Minibinder variants against a GntR family transcriptional regulator

The target is a GntR family transcriptional regulator from Hungatella.

Target sequence: MDFQNDQPIYIQIGTFIKEQIINGTIQPGEKLPSVREYAVLFEVSPLTIHRTVQYLEAEGIIVTRKGIGSFVRAEIQEKLSEDMVTGLIQDFIGRMRNCGLTDDQIRAAVSQELEGGPK

Starting binder sequence: MELSPAEIRRLRRRLRDKERLLPFLQRREREAVRAARGASPAEDGRSFLRVMMDYARRRMRRIRRELAAQ

Computed backbone of the complex, before any changes:
């Protein structure tokens, strides 16, 4: 993972982990790699990973069991996925409106693309 | 570009650490695949561990190239 300079590294790692939860790569209840393992994998200090864990804990995404590890909370995948999908839809609709499309034109365009299937 | 001796030591340490970690991840992946026997084939690939191992392998290759240029 190549980190951008305009955001804190622990936020970028946290976002990566959230994406893996949303897309099902990390399942609810799954044990995450340890702080030391993540430090090796991402080539960052253990302090940076500790900040990442604190960040995800504060958002209610993971829970830490002392001496065992960090785990994805059972109910978070659905909520996190819903929040992300809602944000993407709102952004898409806003951009389409900025292009001058009406709501009916947006509906028609989306329906047409869905009928075509994956290309 | 020439790397300082400290930078070379850092890259060698990062490489060694990943070399030590990969066998453990491979073992966990094999165990996860066996435990998922009977699930759909798409889920047998256990993409979490696969993604992490592929990322580590890419970084190891890049580090090896940088060290070889010295």
């Amino acid at each position: 993972m190549d980190f951008q300079n305009d955001q804190p590294i622990y936020i970028q790692i946290g976002t990566f982990i959230k994406e893996q939860i949303i897309n099902g790569t990390i399942q609810p209840g799954e044990k995450l790699p340890s702080v030391r393992e993540y430090a090796v994998l991402f080539e960052v200090s253990p302090l940076t990973i500790h900040r990442t864990v604190q960040y995800l804990e504060a958002e209610g995404i993971i829970v830490t069991r002392k001496g065992i590890g960090s785990f994805v909370r059972a109910e978070i995948q659905e909520k996190l996925s819903e929040d992300m999908v809602t944000g993407l839809i709102q952004d898409f609709i806003g951009r389409m409106r900025n292009c001058g499309l009406t709501d009916d034109q947006i509906r028609a365009a989306v329906s047409q693309e869905l009928e075509g299937g994956p290309k | 570009m020439e790397l300082s001796p400290a930078e070379i030591r850092r890259l060698r340490r990062r490489l060694r650490d990943k070399e030590r970690l990969l066998p453990f991840l491979q073992r966990r992946e094999r165990e996860a695949v066996r435990a998922a026997r009977g699930a759909s084939p798409a889920e047998d690939g256990r993409s979490f561990l696969r993604v992490m191992m592929d990322y580590a392998r890419r970084r190891m290759r890049r580090i090896r190239r940088e060290l070889a240029a010295q």

All structures and binding effects described here are inferred by computation, not observed in experiments.

Round 1. The binder takes K18L, R46N and Y55M. On helix 1, K18 hydrogen-bonds to the target V40 backbone and forms a salt bridge with target E43. On helix 2, R46 grazes target T25, while Y55 lies against target M1 and F42 and hydrogen-bonds to that methionine's backbone. Predicted binding is reduced, so the start remains the current lead. No reliable pose emerges, perhaps because the polar links of K18 and Y55 are gone.

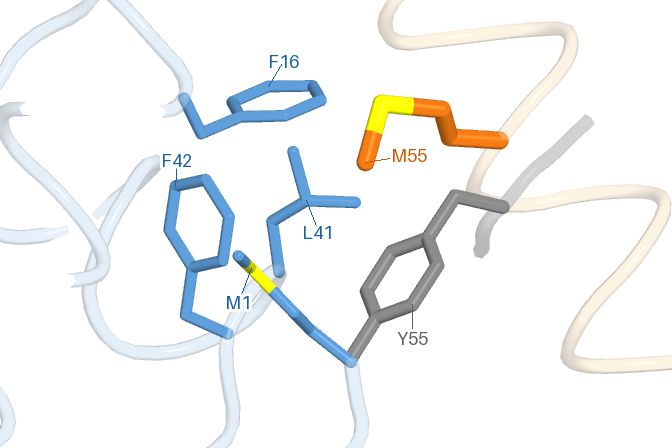
Y55M near target M1, F16, L41 and F42, with the old side chain gray, the new one orange and target residues blue. The close-ups each come from a single predicted structure, whose polar contacts are dashed; only those that persist from model to model count as bonds in the text.

Round 2. The changes are R14Y, K18W and M52F. R14 and K18 both pair with target E43, and M52, on helix 2, rests against target F16, L41 and F42. The variant scores below the current lead and cannot be placed with confidence. Lost positive charge or added aromatic bulk could be responsible.

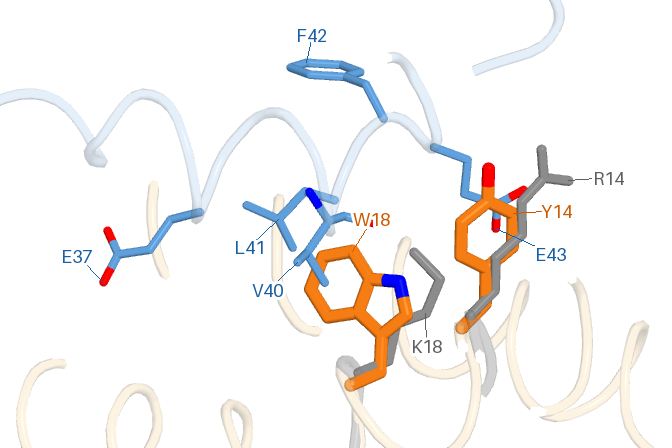
R14Y and K18W, overlaid on the earlier pose, near target E37, V40, L41, F42 and E43.

Round 3. R46K alters the light contact with target T25, and M52H the side chain facing target F16, L41 and F42. The pair is computed to be unfavorable. The binding mode is uncertain, but histidine may be too polar for this hydrophobic patch.

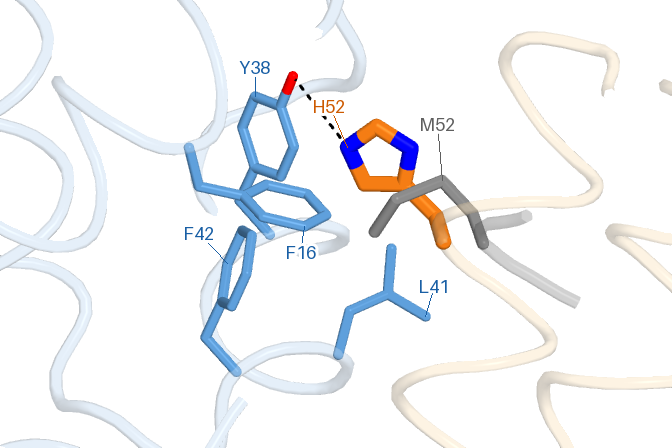
M52H beside target F16, Y38, L41 and F42.

Round 4. M52L replaces the same methionine, and A56T an alanine that just reaches target L41. Together they are expected to reduce affinity. Without a dependable pose, contacts cannot explain this, though branched side chains may fit less easily here.

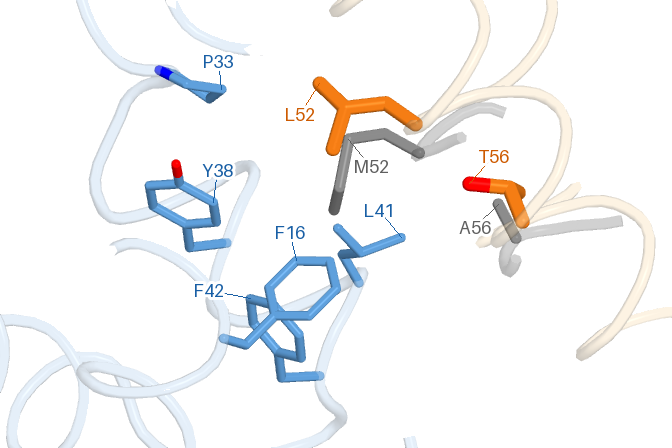
M52L and A56T with target F16, P33, Y38, L41 and F42.

Round 5. F48M removes a helix 2 ring that sits against target I26 and P33. The change is predicted to be deleterious, and no convincing complex forms. In this background, the ring may help seat the helix.

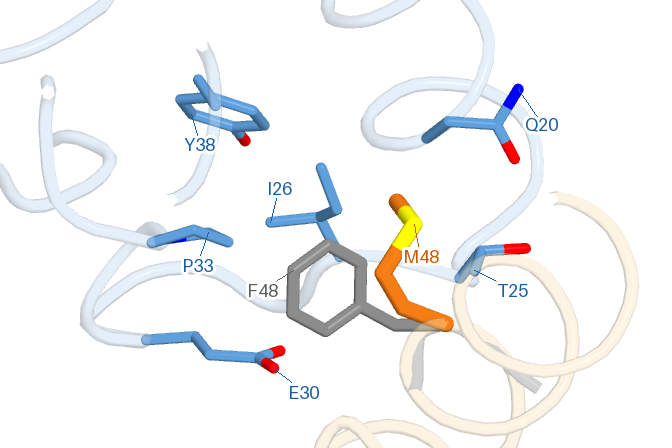
F48M, overlaid on the earlier pose, near target Q20, T25, I26, P33 and Y38.

Round 6. K18L and Y55M return, replacing the lysine at target V40 and E43 and the tyrosine at target M1 and F42. Predicted binding is reduced, with the pose unresolved. R46N is therefore not needed for a decline like that of round 1, but the other two changes are not separated.

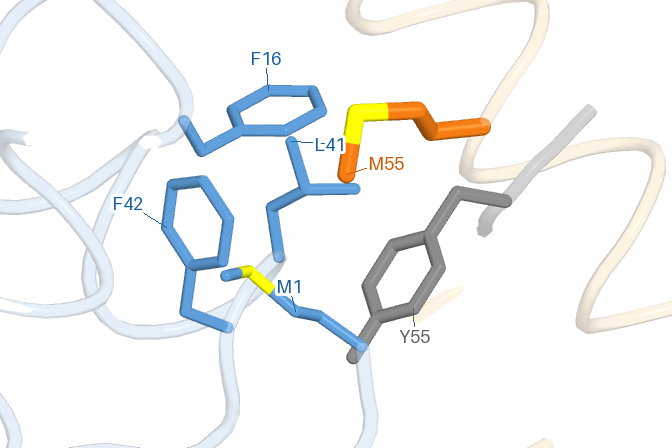
Y55M among target M1, F16, L41 and F42.

Round 7. F24E swaps out a helix 1 phenylalanine that has no consistent target contact. The variant scores far above the start and becomes the current lead. E24 lies near target E37, a like charge, so its contacts here do not explain the gain. Removing an unused hydrophobic ring may discourage competing poses.

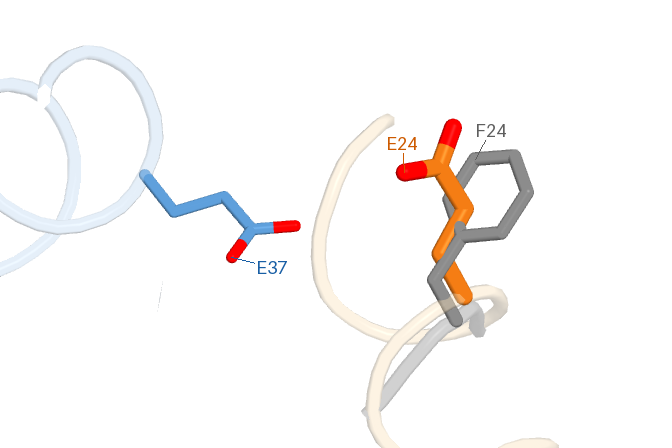
F24E and target E37.

Round 8. R46S and Y55M are made on the current lead, where R46 leans on target T25 and Y55 touches target M1 and hydrogen-bonds to its backbone. The pair is expected to enhance affinity, and both changes are kept. S46 makes no lasting contact, while M55 settles against target F16, L41 and F42. Binder M52 trades target F16 and F42 for P33, and binder L21 leaves target L41. Flexible, nonpolar M55 plausibly suits the patch, and its different showing in rounds 1 and 6 may reflect K18L or the absence of E24.

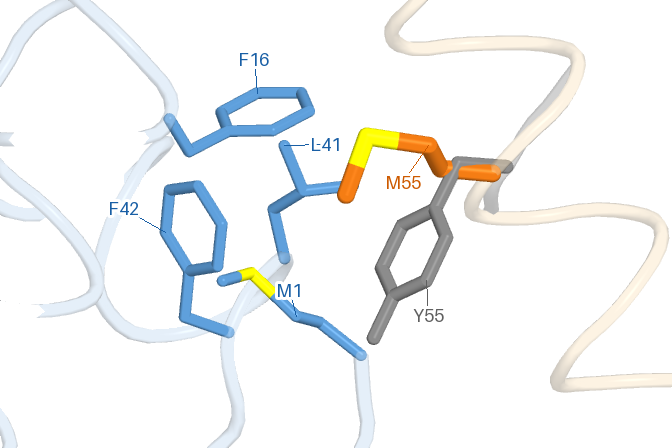
Y55M facing target M1, F16, L41 and F42.

Round 9. R14K and K18R exchange the two basic residues paired with target E43. The swap is computed to be unfavorable. Both salt bridges and the hydrogen bond to target V40 persist, R18 adds packing against V40, and binder L21 regains target L41. These contacts do not account for the decline.

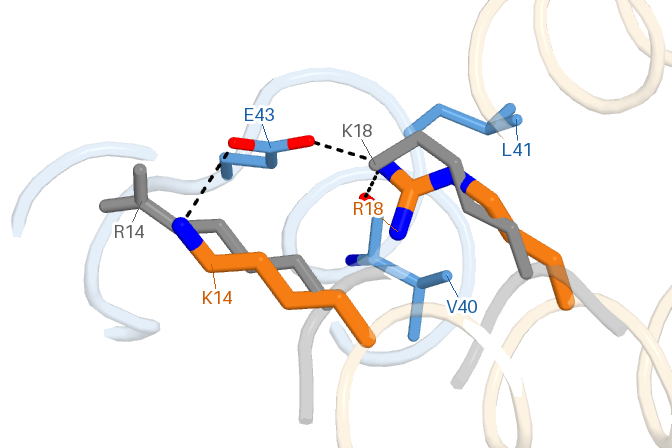
R14K and K18R near target V40, L41 and E43.

Round 10. R14E reverses a charge paired with target E43, and M52E replaces a methionine touching target P33 and L41. Predicted binding is sharply reduced. The binder adopts a different pose, with E14 disengaged and E52 touching only target L41. Repulsion from target E43 and the cost of a carboxylate against nonpolar surface probably contribute.

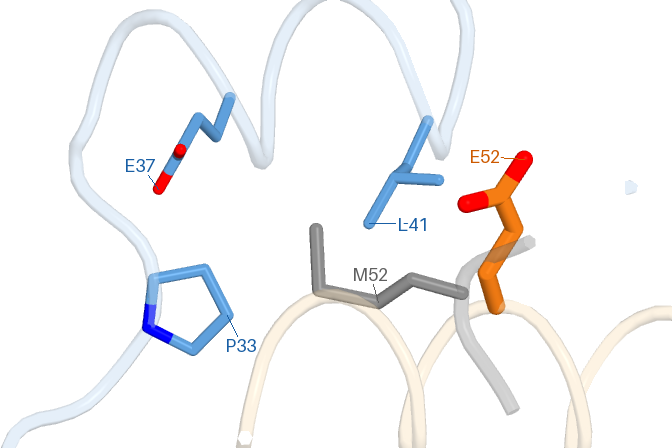
M52E with target P33, E37 and L41.

Round 11. M1P changes the binder's first residue, which has no stable target contact, and R28E changes the helix 1 arginine that forms a salt bridge with target E37. This variant scores below the current lead. P1 remains unengaged, while E28 puts negative charge beside target E37, the likelier cause.

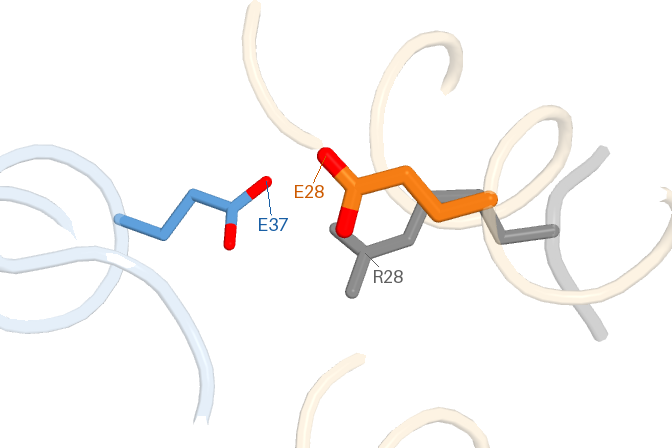
R28E next to target E37.

Round 12. D17E, K18L and V51L come together. D17 rests on target V40, K18 links to target V40 and E43, and V51 meets target T25. The set is predicted to be strongly deleterious. E17 and L18 both touch target V40, but the lysine's hydrogen bond and salt bridge disappear. L51 additionally reaches target Q20, while binder F48 loses target F16 and Q20. K18L is a reasonable suspect, since every variant carrying it so far fares worse, although crowding by L51 may also matter.

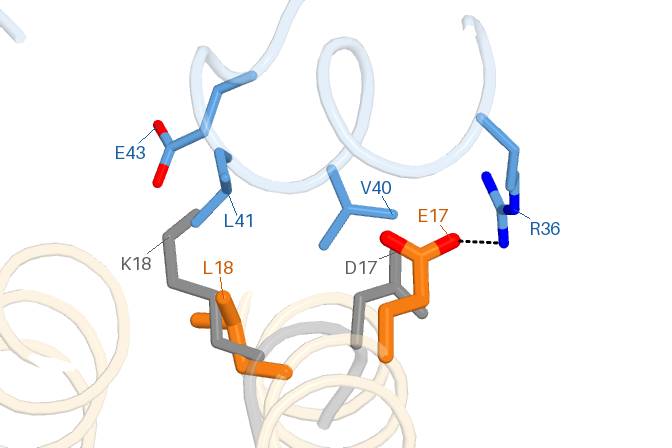
D17E and K18L near target R36, V40, L41 and E43.

Round 13. The binder changes are L21F, E43K and I63T. L21 lies against target E37 and V40, the binder's own loop residue E43 brushes target Q27, and I63 skims target E43. Affinity is expected to fall substantially. F21 adds target L41, binder R59 gains a salt bridge with target D2, and both glancing contacts remain. The contacts leave the loss unexplained.

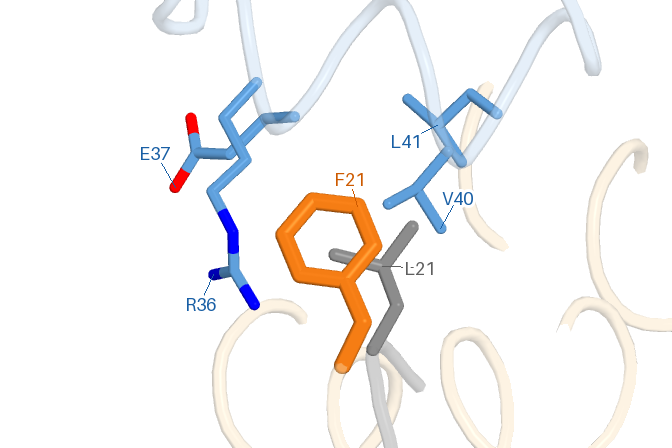
L21F beside target R36, E37, V40 and L41.

Round 14. S47A, F48M and D54A all fall on helix 2. S47 touches target T25, F48 now spans target F16, Q20, T25, I26, P33 and Y38, and D54 has no regular target partner. Predicted binding is improved, and all three enter the current lead. A47 keeps target T25, and M48 covers target T25, I26 and P33. Binder M52 gains target E37, while binder L21 exchanges that residue for target L41. The alanines may stabilize the helix. Given round 5, M48 may be merely tolerated, or useful only in this new setting.

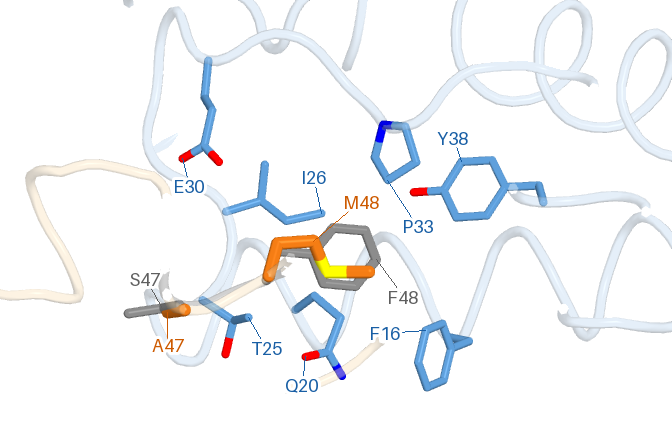
S47A and F48M with target F16, Q20, T25, I26, P33 and Y38.

Round 15. L25A shortens a helix 1 leucine that has only a marginal contact with target E37. The change is computed to be highly unfavorable, and no trustworthy pose remains. So light a contact does not explain the effect. The leucine, which touches target L41 in the starting design, may support nearby packing or the binder's own fold.

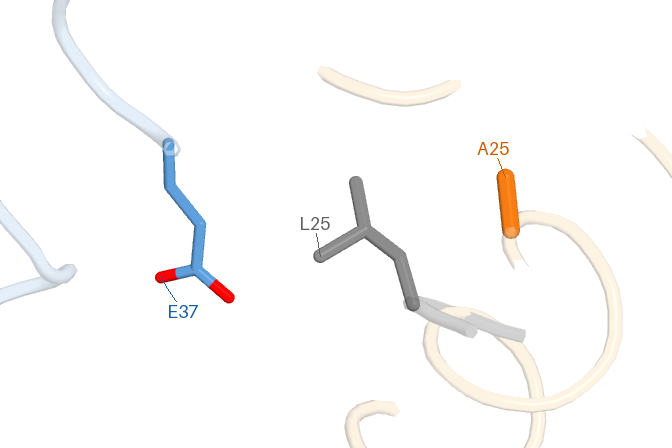
L25A, overlaid on the earlier pose, near target E37.

Round 16. L21P, R28K and A42E replace the leucine against target V40 and L41, the arginine paired with target E37, and a loop alanine grazing target Q27. The variant scores far below the current lead and has no well-defined placement. Proline probably disrupts helix 1, though its effect is not isolated.

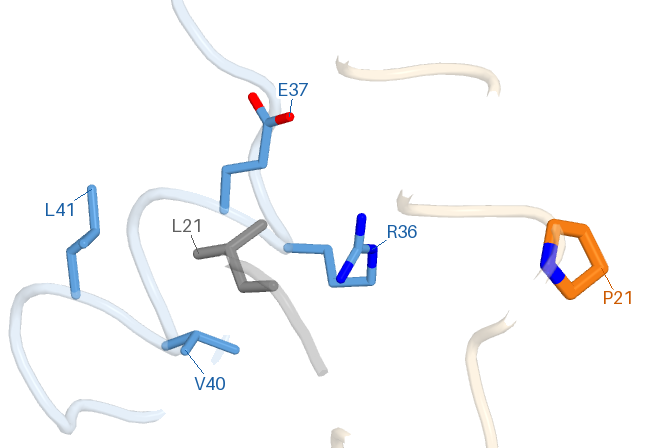
L21P, overlaid on the earlier pose, near target R36, E37, V40 and L41.

The best design comes from round 14 and carries F24E, R46S, S47A, F48M, D54A and Y55M. Its interface is modelled with confidence, and its predicted binding is greatly improved over the start.

Final sequence: MELSPAEIRRLRRRLRDKERLLPELQRREREAVRAARGASPAEDGSAMLRVMMAMARRRMRRIRRELAAQ

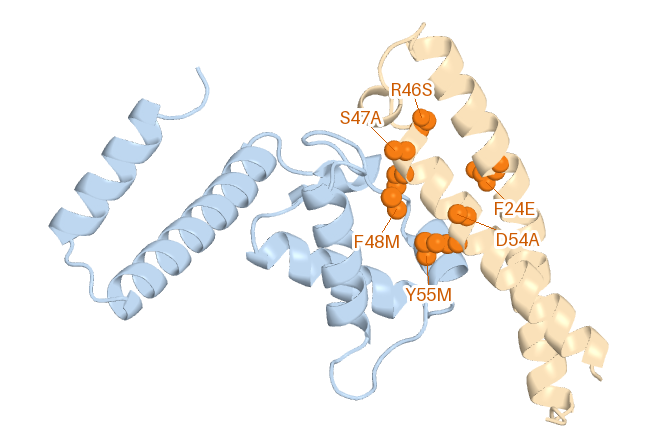
The final complex, with the target pale blue, the binder pale orange and side chains that differ from the start as orange spheres.

For this target, the predictions favor hydrophobic packing flanked by complementary charges. Binder R14, K18 and R59 pair with target E43, R28 with target E37, and R62 with target D2, while K18 also hydrogen-bonds to the target V40 backbone. Glutamate is strongly preferred to phenylalanine at binder position 24, and in the final model it forms a salt bridge with target R36.

The favored packing is mostly aliphatic. Binder L21 covers target V40 and L41, with D17 also against V40 and leucine retained at position 25. On helix 2, A47 and M48 meet target T25, with M48 extending to target I26 and P33. M52 lies across target P33, E37 and L41, and M55 across target F16, L41 and F42. The methionines at 48 and 55 are favored only in combination with other changes.

The predictions argue most directly against trimming binder L25 to alanine. With less certainty, because the changes come in groups, they also disfavor acidic residues at binder positions 14 and 28, replacing K18 or M52, and proline or phenylalanine at position 21.